User: The target is the Ig-like V-type domain of mouse butyrophilin-like protein 9, and the binder is a nanobody.

Target sequence: GSGSDPHISLQGFSGEGIQLQCSSSGWYPKPKVQWRGHQGQCLSPESEAITQNAQGLFSLETSVIVRGGAHSNVSCIIQNPLLPQKKEFV

Starting nanobody: EVQLVESGGGVVQPGRSLRLSCAASGFTYSDPYDHWVRQAPGKGLEWIGNINKGGNTNYNPSLKSLVTISRDDSTNTLYLQMNSLRAEDTAIYYCARIEQGDDPHLYWGKGTLVTVSS

Where do they meet?

Expert: The site spans target strand residues, including H7, I8, L10, F13, I18, L20 and V74 to I77, and loops around P6 and G69. The nanobody's CDR3 makes backbone hydrogen bonds with target V74 and C76, while its framework covers target F13, G17, I18 and G69. Numbering is sequential along each chain and follows no antibody scheme. All structures and binding effects here are computed predictions rather than measurements.

User: The starting nanobody is the baseline, the best design so far. What does Q100→L do in the first round?

Expert: Binder Q100, in CDR3, rests against target H7 and I8 and hydrogen-bonds to the I8 backbone. The mutation is predicted to weaken binding. Leucine has no reliable modelled position, but its side chain cannot form that hydrogen bond, a likely cost.

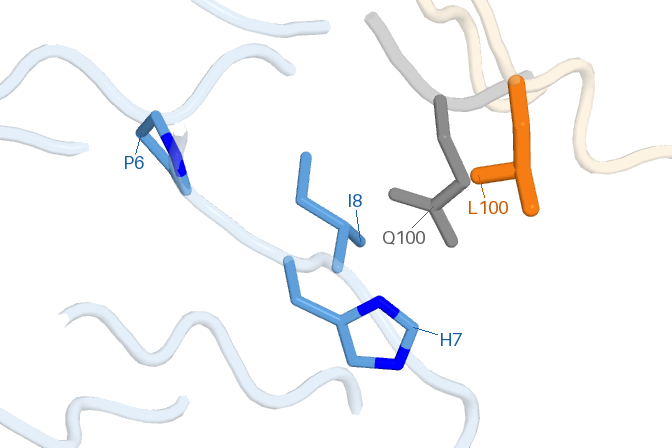
Q100→L beside target H7 and I8, with the old side chain gray, the new one orange and target residues blue. Here and below, any dashes link polar atoms that lie close in one sampled model; the discussion ignores those that don't recur across predictions.

User: What about H105→I?

Expert: Binder H105, also in CDR3, lies against target S75. Computed binding goes down, so histidine stays. The variant's placement is uncertain, though a branched hydrocarbon may be a poor partner for the target's small hydroxyl group.

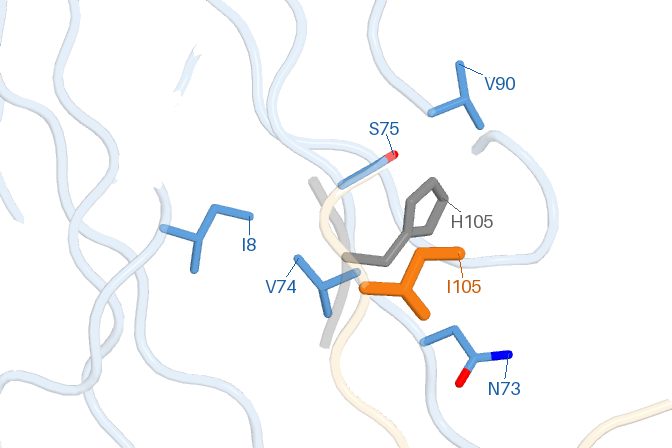
H105→I near target N73, V74 and S75.

User: And D103→R in the same loop?

Expert: Binder D103 only grazes target C76 and I77. This variant is predicted to bind better and becomes the baseline. Arginine settles against target I77, and neighbouring binder D102 no longer sits close to the like-charged target D5. Either the added packing or the less negative loop could be responsible.

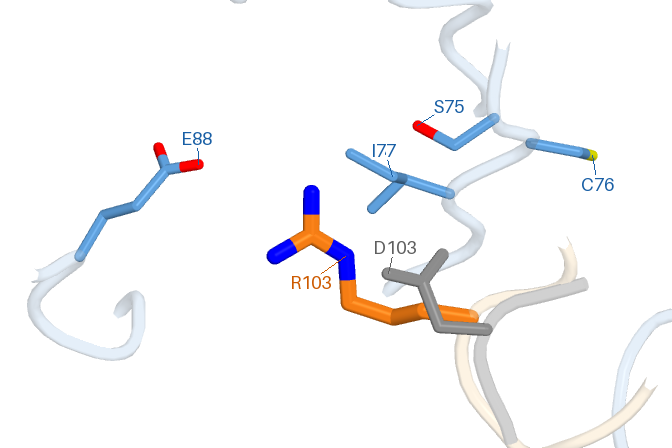
D103→R with target C76, I77 and E88.

User: What if that arginine changes again, R103→I?

Expert: Binder R103 leans on target I77. Isoleucine is predicted to boost binding further, and I103 is carried forward. It makes only glancing contact with target S75, C76, I77 and E88, so contacts do not explain the gain. Possibly its β-branched side chain favors an extended backbone beside the target strand.

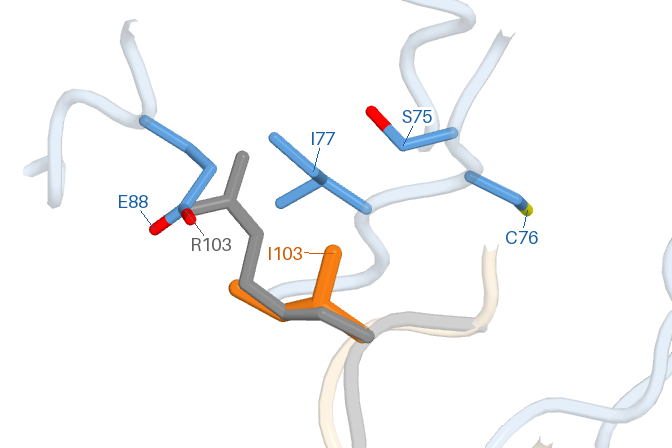
R103→I alongside target S75, C76, I77 and E88.

User: How does Q100→V fare on this baseline?

Expert: Here binder Q100 touches target H7 and hydrogen-bonds to the backbone of target I8. With valine, computed binding goes down sharply. No dependable arrangement emerges, but valine is short and nonpolar, so it probably sacrifices both reach and the hydrogen bond.

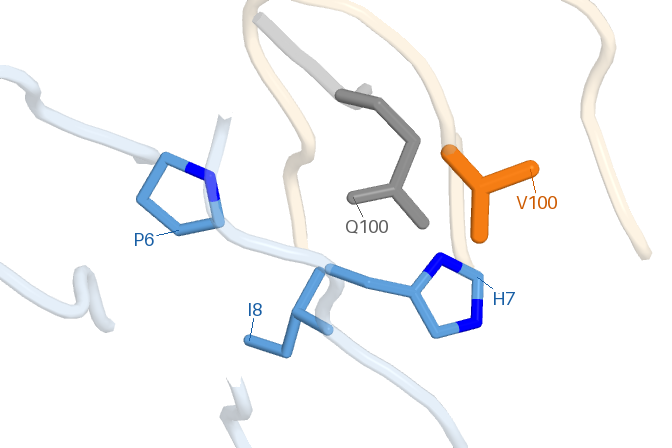
Q100→V next to target P6, H7 and I8.

User: What happens with L106→A?

Expert: Binder L106, in CDR3, nestles against target L20 and V74, and its backbone pairs with that of V74. Alanine is predicted to be very damaging. The backbone bond and L20 contact survive, but packing against V74 goes. Framework contacts also shift, with binder W108 losing its hydrogen bond to target N73. A methyl group likely underfills this hydrophobic patch.

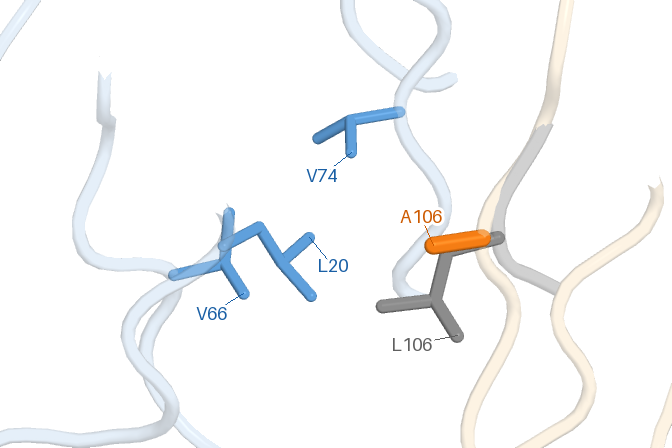
L106→A facing target L20, V66 and V74.

User: And its neighbour, Y107→D?

Expert: Binder Y107 sits against target N73 at the end of CDR3. The mutation is predicted to be tolerated, with binding about level, so the baseline keeps tyrosine. Aspartate hydrogen-bonds to target N73, while binder V37 and L45 lose contact with target I18 amid other framework shifts. Gains and losses may cancel, and the aromatic ring seems dispensable.

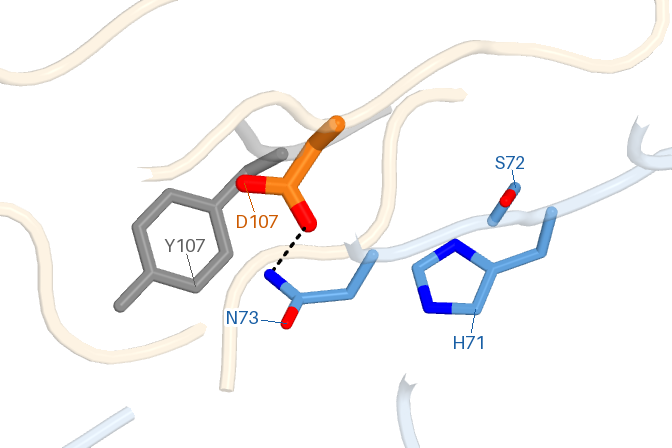
Y107→D beside target H71, S72 and N73.

User: What does the round with P104→W show?

Expert: Binder P104, in CDR3, fits against target P6, I8 and C76 and shares a backbone hydrogen bond with C76. The tryptophan variant is predicted to bind far worse. It cannot be placed with confidence; the double ring is plausibly too large for the space proline occupies.

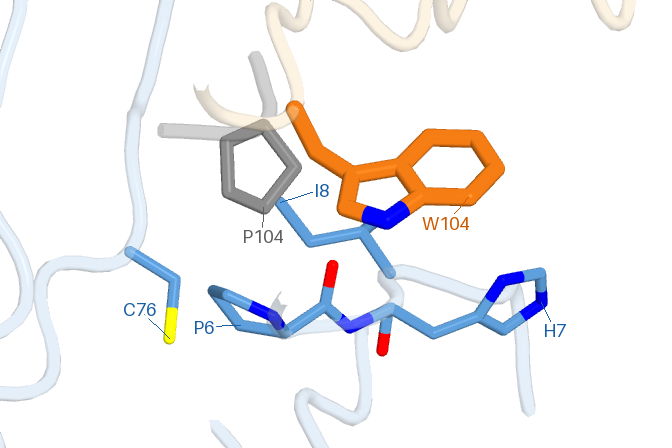
P104→W laid onto the baseline's pose, with target P6, I8 and C76.

User: How about I98→F?

Expert: Binder I98, early in CDR3, contacts target I8. Phenylalanine is predicted to diminish binding greatly. Its contacts are uncertain, but since both side chains are hydrophobic, the size or flat shape of the ring is the likelier problem.

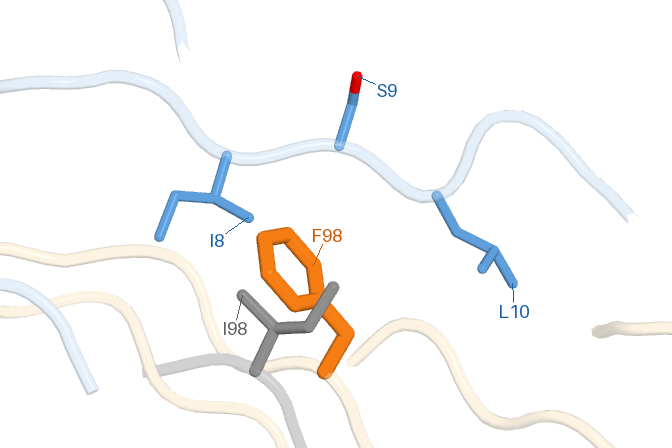
I98→F near target I8, S9 and L10.

User: What follows from Y107→P?

Expert: Binder Y107 still rests on target N73. Computed binding goes down steeply, and no trustworthy complex results. Since aspartate is tolerated here, losing the ring is an unlikely cause. Proline restricts the backbone and removes its amide hydrogen, which may disturb binder L106 and W108 on either side.

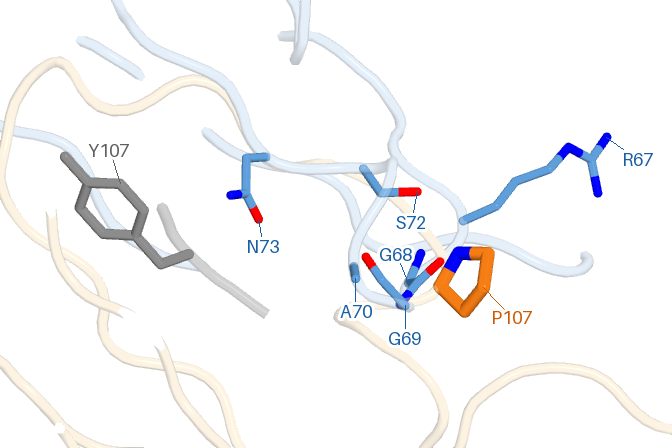
Y107→P superimposed on the baseline's pose, with target G68, G69, S72 and N73.

User: And L106→D?

Expert: Binder L106 covers the nonpolar side chains of target L20 and V74. Aspartate is predicted to weaken binding severely, leaving the bound geometry unresolved. A carboxylate here would presumably have to shed water without finding a polar partner in return.

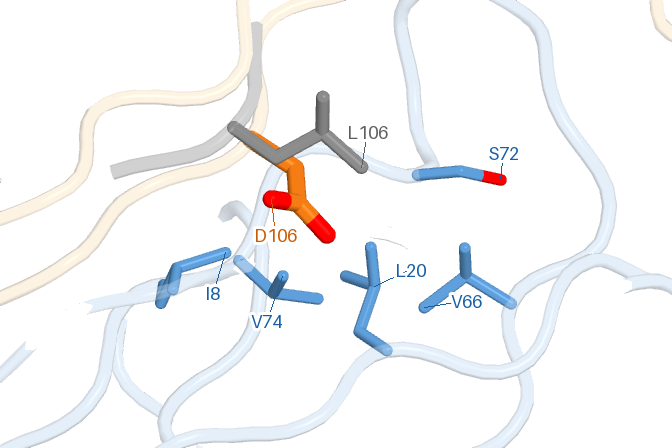
L106→D overlaid on the baseline's pose, with target L20, V66 and V74.

User: What does P104→L do?

Expert: Binder P104 tucks among target P6, I8 and C76. The leucine variant is predicted to bind much worse and has no reliable placement. Hydrophobicity alone seems insufficient: leucine takes up more room than proline and lacks its hold on the backbone.

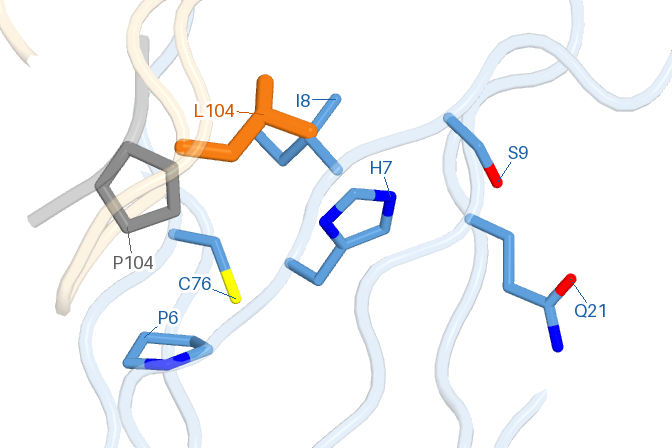
P104→L laid onto the baseline's pose, with target P6, H7, I8 and C76.

User: How does D102→N compare?

Expert: Binder D102, in CDR3, just brushes target D5 and P6. Computed binding is essentially unchanged, and aspartate stays. Asparagine skims the same residues plus target K87, while binder V37 loses contact with target I18. This position is probably too peripheral for its charge to matter much.

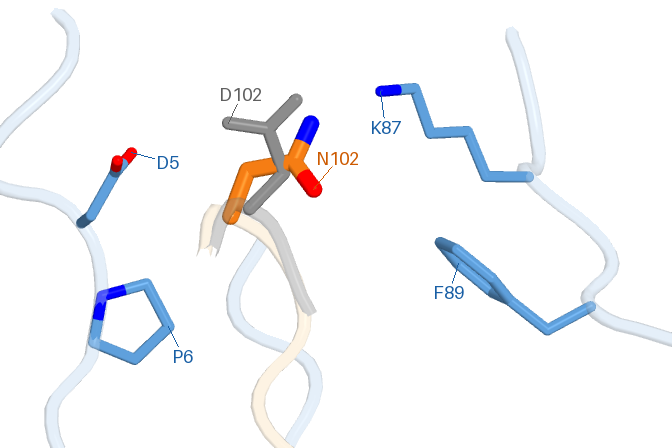
D102→N near target D5, P6 and K87.

User: What about Q100→F?

Expert: Binder Q100 lies along target H7 and reaches the backbone of target I8 with its amide. Phenylalanine is predicted to be highly damaging. Its position is unclear, but like leucine and valine it cannot supply that side-chain hydrogen bond, and an aromatic ring apparently offers no substitute.

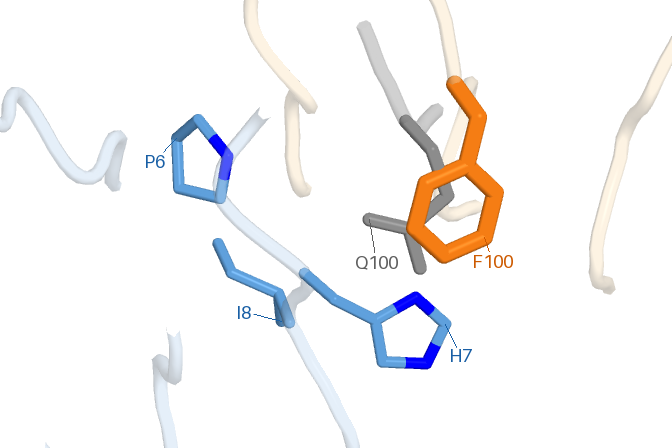
Q100→F superimposed on the baseline's pose, with target P6, H7 and I8.

User: And the round with H105→S?

Expert: Binder H105 contacts target S75. Serine is predicted to strengthen binding, so S105 joins I103 in the baseline. It keeps the contact with target S75 and adds a hydrogen bond to it. Elsewhere, binder V37 gains contact with target F13, and binder L106 stops packing against target V74. A small polar partner seems to suit the target serine, consistent with the predicted loss for isoleucine here.

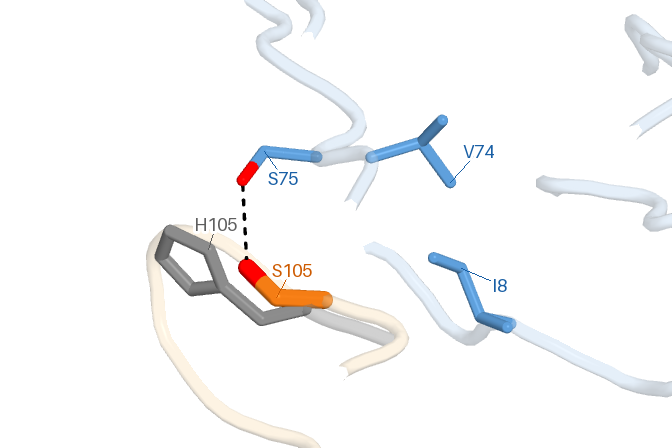
H105→S beside target V74 and S75.

User: What does P104→E do on this baseline?

Expert: Binder P104 now touches target P6 and I8, keeping its backbone bond to target C76. Computed binding goes down a long way, with no well-defined complex. Glutamate probably brings too much length, along with a charge, into a mostly nonpolar spot.

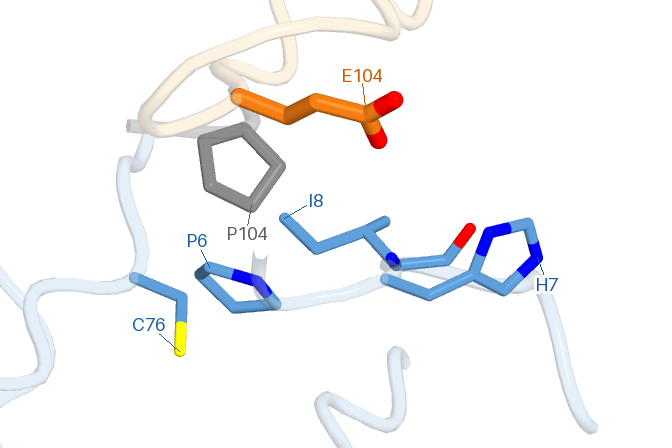
P104→E overlaid on the baseline's pose, with target P6, I8 and C76.

User: And P104→A?

Expert: Binder P104 has those same partners, target P6, I8 and C76. Alanine is predicted to bind worse, though the drop is smaller than with the larger replacements. It retains all those contacts, while binder Q100 gains a hydrogen bond to target H7 and binder I103 meets target I77. The contacts therefore do not explain the loss. Alanine may fit the space yet lack proline's rigidity.

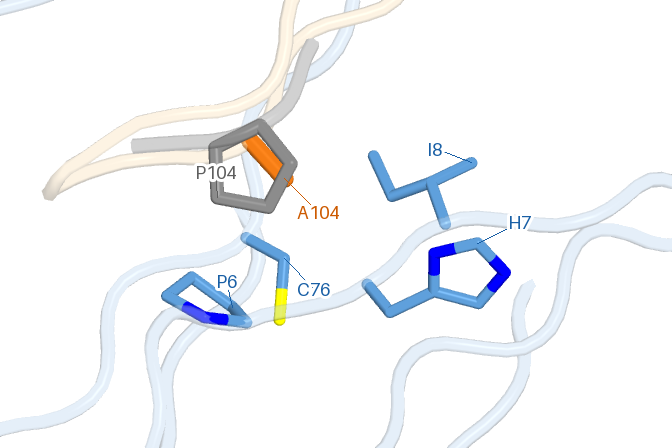
P104→A among target P6, I8 and C76.

User: How does L106→I fare?

Expert: Binder L106 rests on target L20 and pairs with the backbone of target V74. The mutation is predicted to be tolerated, with no clear change, so leucine remains. Isoleucine preserves both interactions. Set beside alanine and aspartate, this suggests that hydrophobic bulk matters more than exact branching.

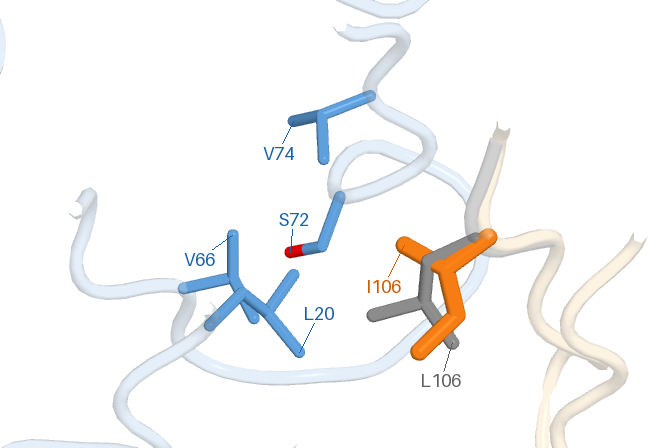
L106→I facing target L20, V66 and V74.

User: What happens with Q100→N?

Expert: Binder Q100 contacts target H7 and hydrogen-bonds to the backbone of target I8. Asparagine is predicted to diminish binding, so glutamine stays. The shorter amide keeps both interactions and adds a hydrogen bond to target H7, but binder V37 loses target F13 and binder I98 loses target L10. Maintaining the backbone bond with less reach may pull other parts of the interface out of position.

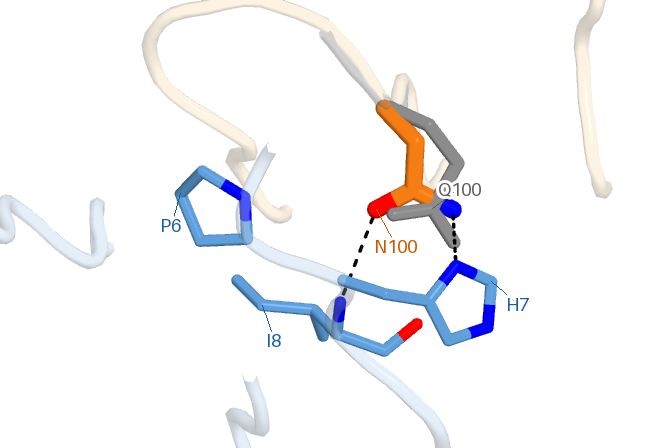
Q100→N next to target P6, H7 and I8.

User: Which design ranks highest overall?

Expert: The one carrying D103→I, reached by way of arginine, and H105→S. It is predicted to bind far better than the starting nanobody.

Its sequence: EVQLVESGGGVVQPGRSLRLSCAASGFTYSDPYDHWVRQAPGKGLEWIGNINKGGNTNYNPSLKSLVTISRDDSTNTLYLQMNSLRAEDTAIYYCARIEQGDIPSLYWGKGTLVTVSS

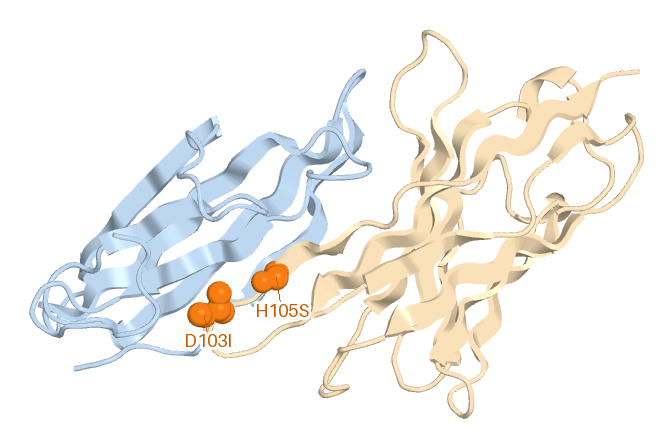
The whole final complex, with the target pale blue, the binder pale orange and side chains that differ from the start as orange spheres.

User: So what does this target want from a binder?

Expert: The predictions favor a CDR3 that pairs its backbone with target V74 and C76 and supports that pairing with well-fitted nonpolar side chains. That means compact, rigid proline at binder 104 against target P6 and I8, leucine or isoleucine at 106 against target L20, and isoleucine at 98 against target I8 and L10.

Among polar contacts, they favor glutamine at binder 100, whose length and amide both seem to matter, and serine at 105 opposite target S75. At binder 103, isoleucine ranks above arginine and arginine above aspartate, for reasons the contacts leave open. Binder 102 accepts asparagine, and 107 accepts aspartate. H35 in CDR1 and framework residues V37, L45, W47, Y94 and W108 complete the modelled interface, though no round varies them.

The predictions weigh against replacing binder P104, especially with anything larger, and against alanine or aspartate at 106, hydrophobic residues at 100, phenylalanine at 98, isoleucine at 105 and proline at 107.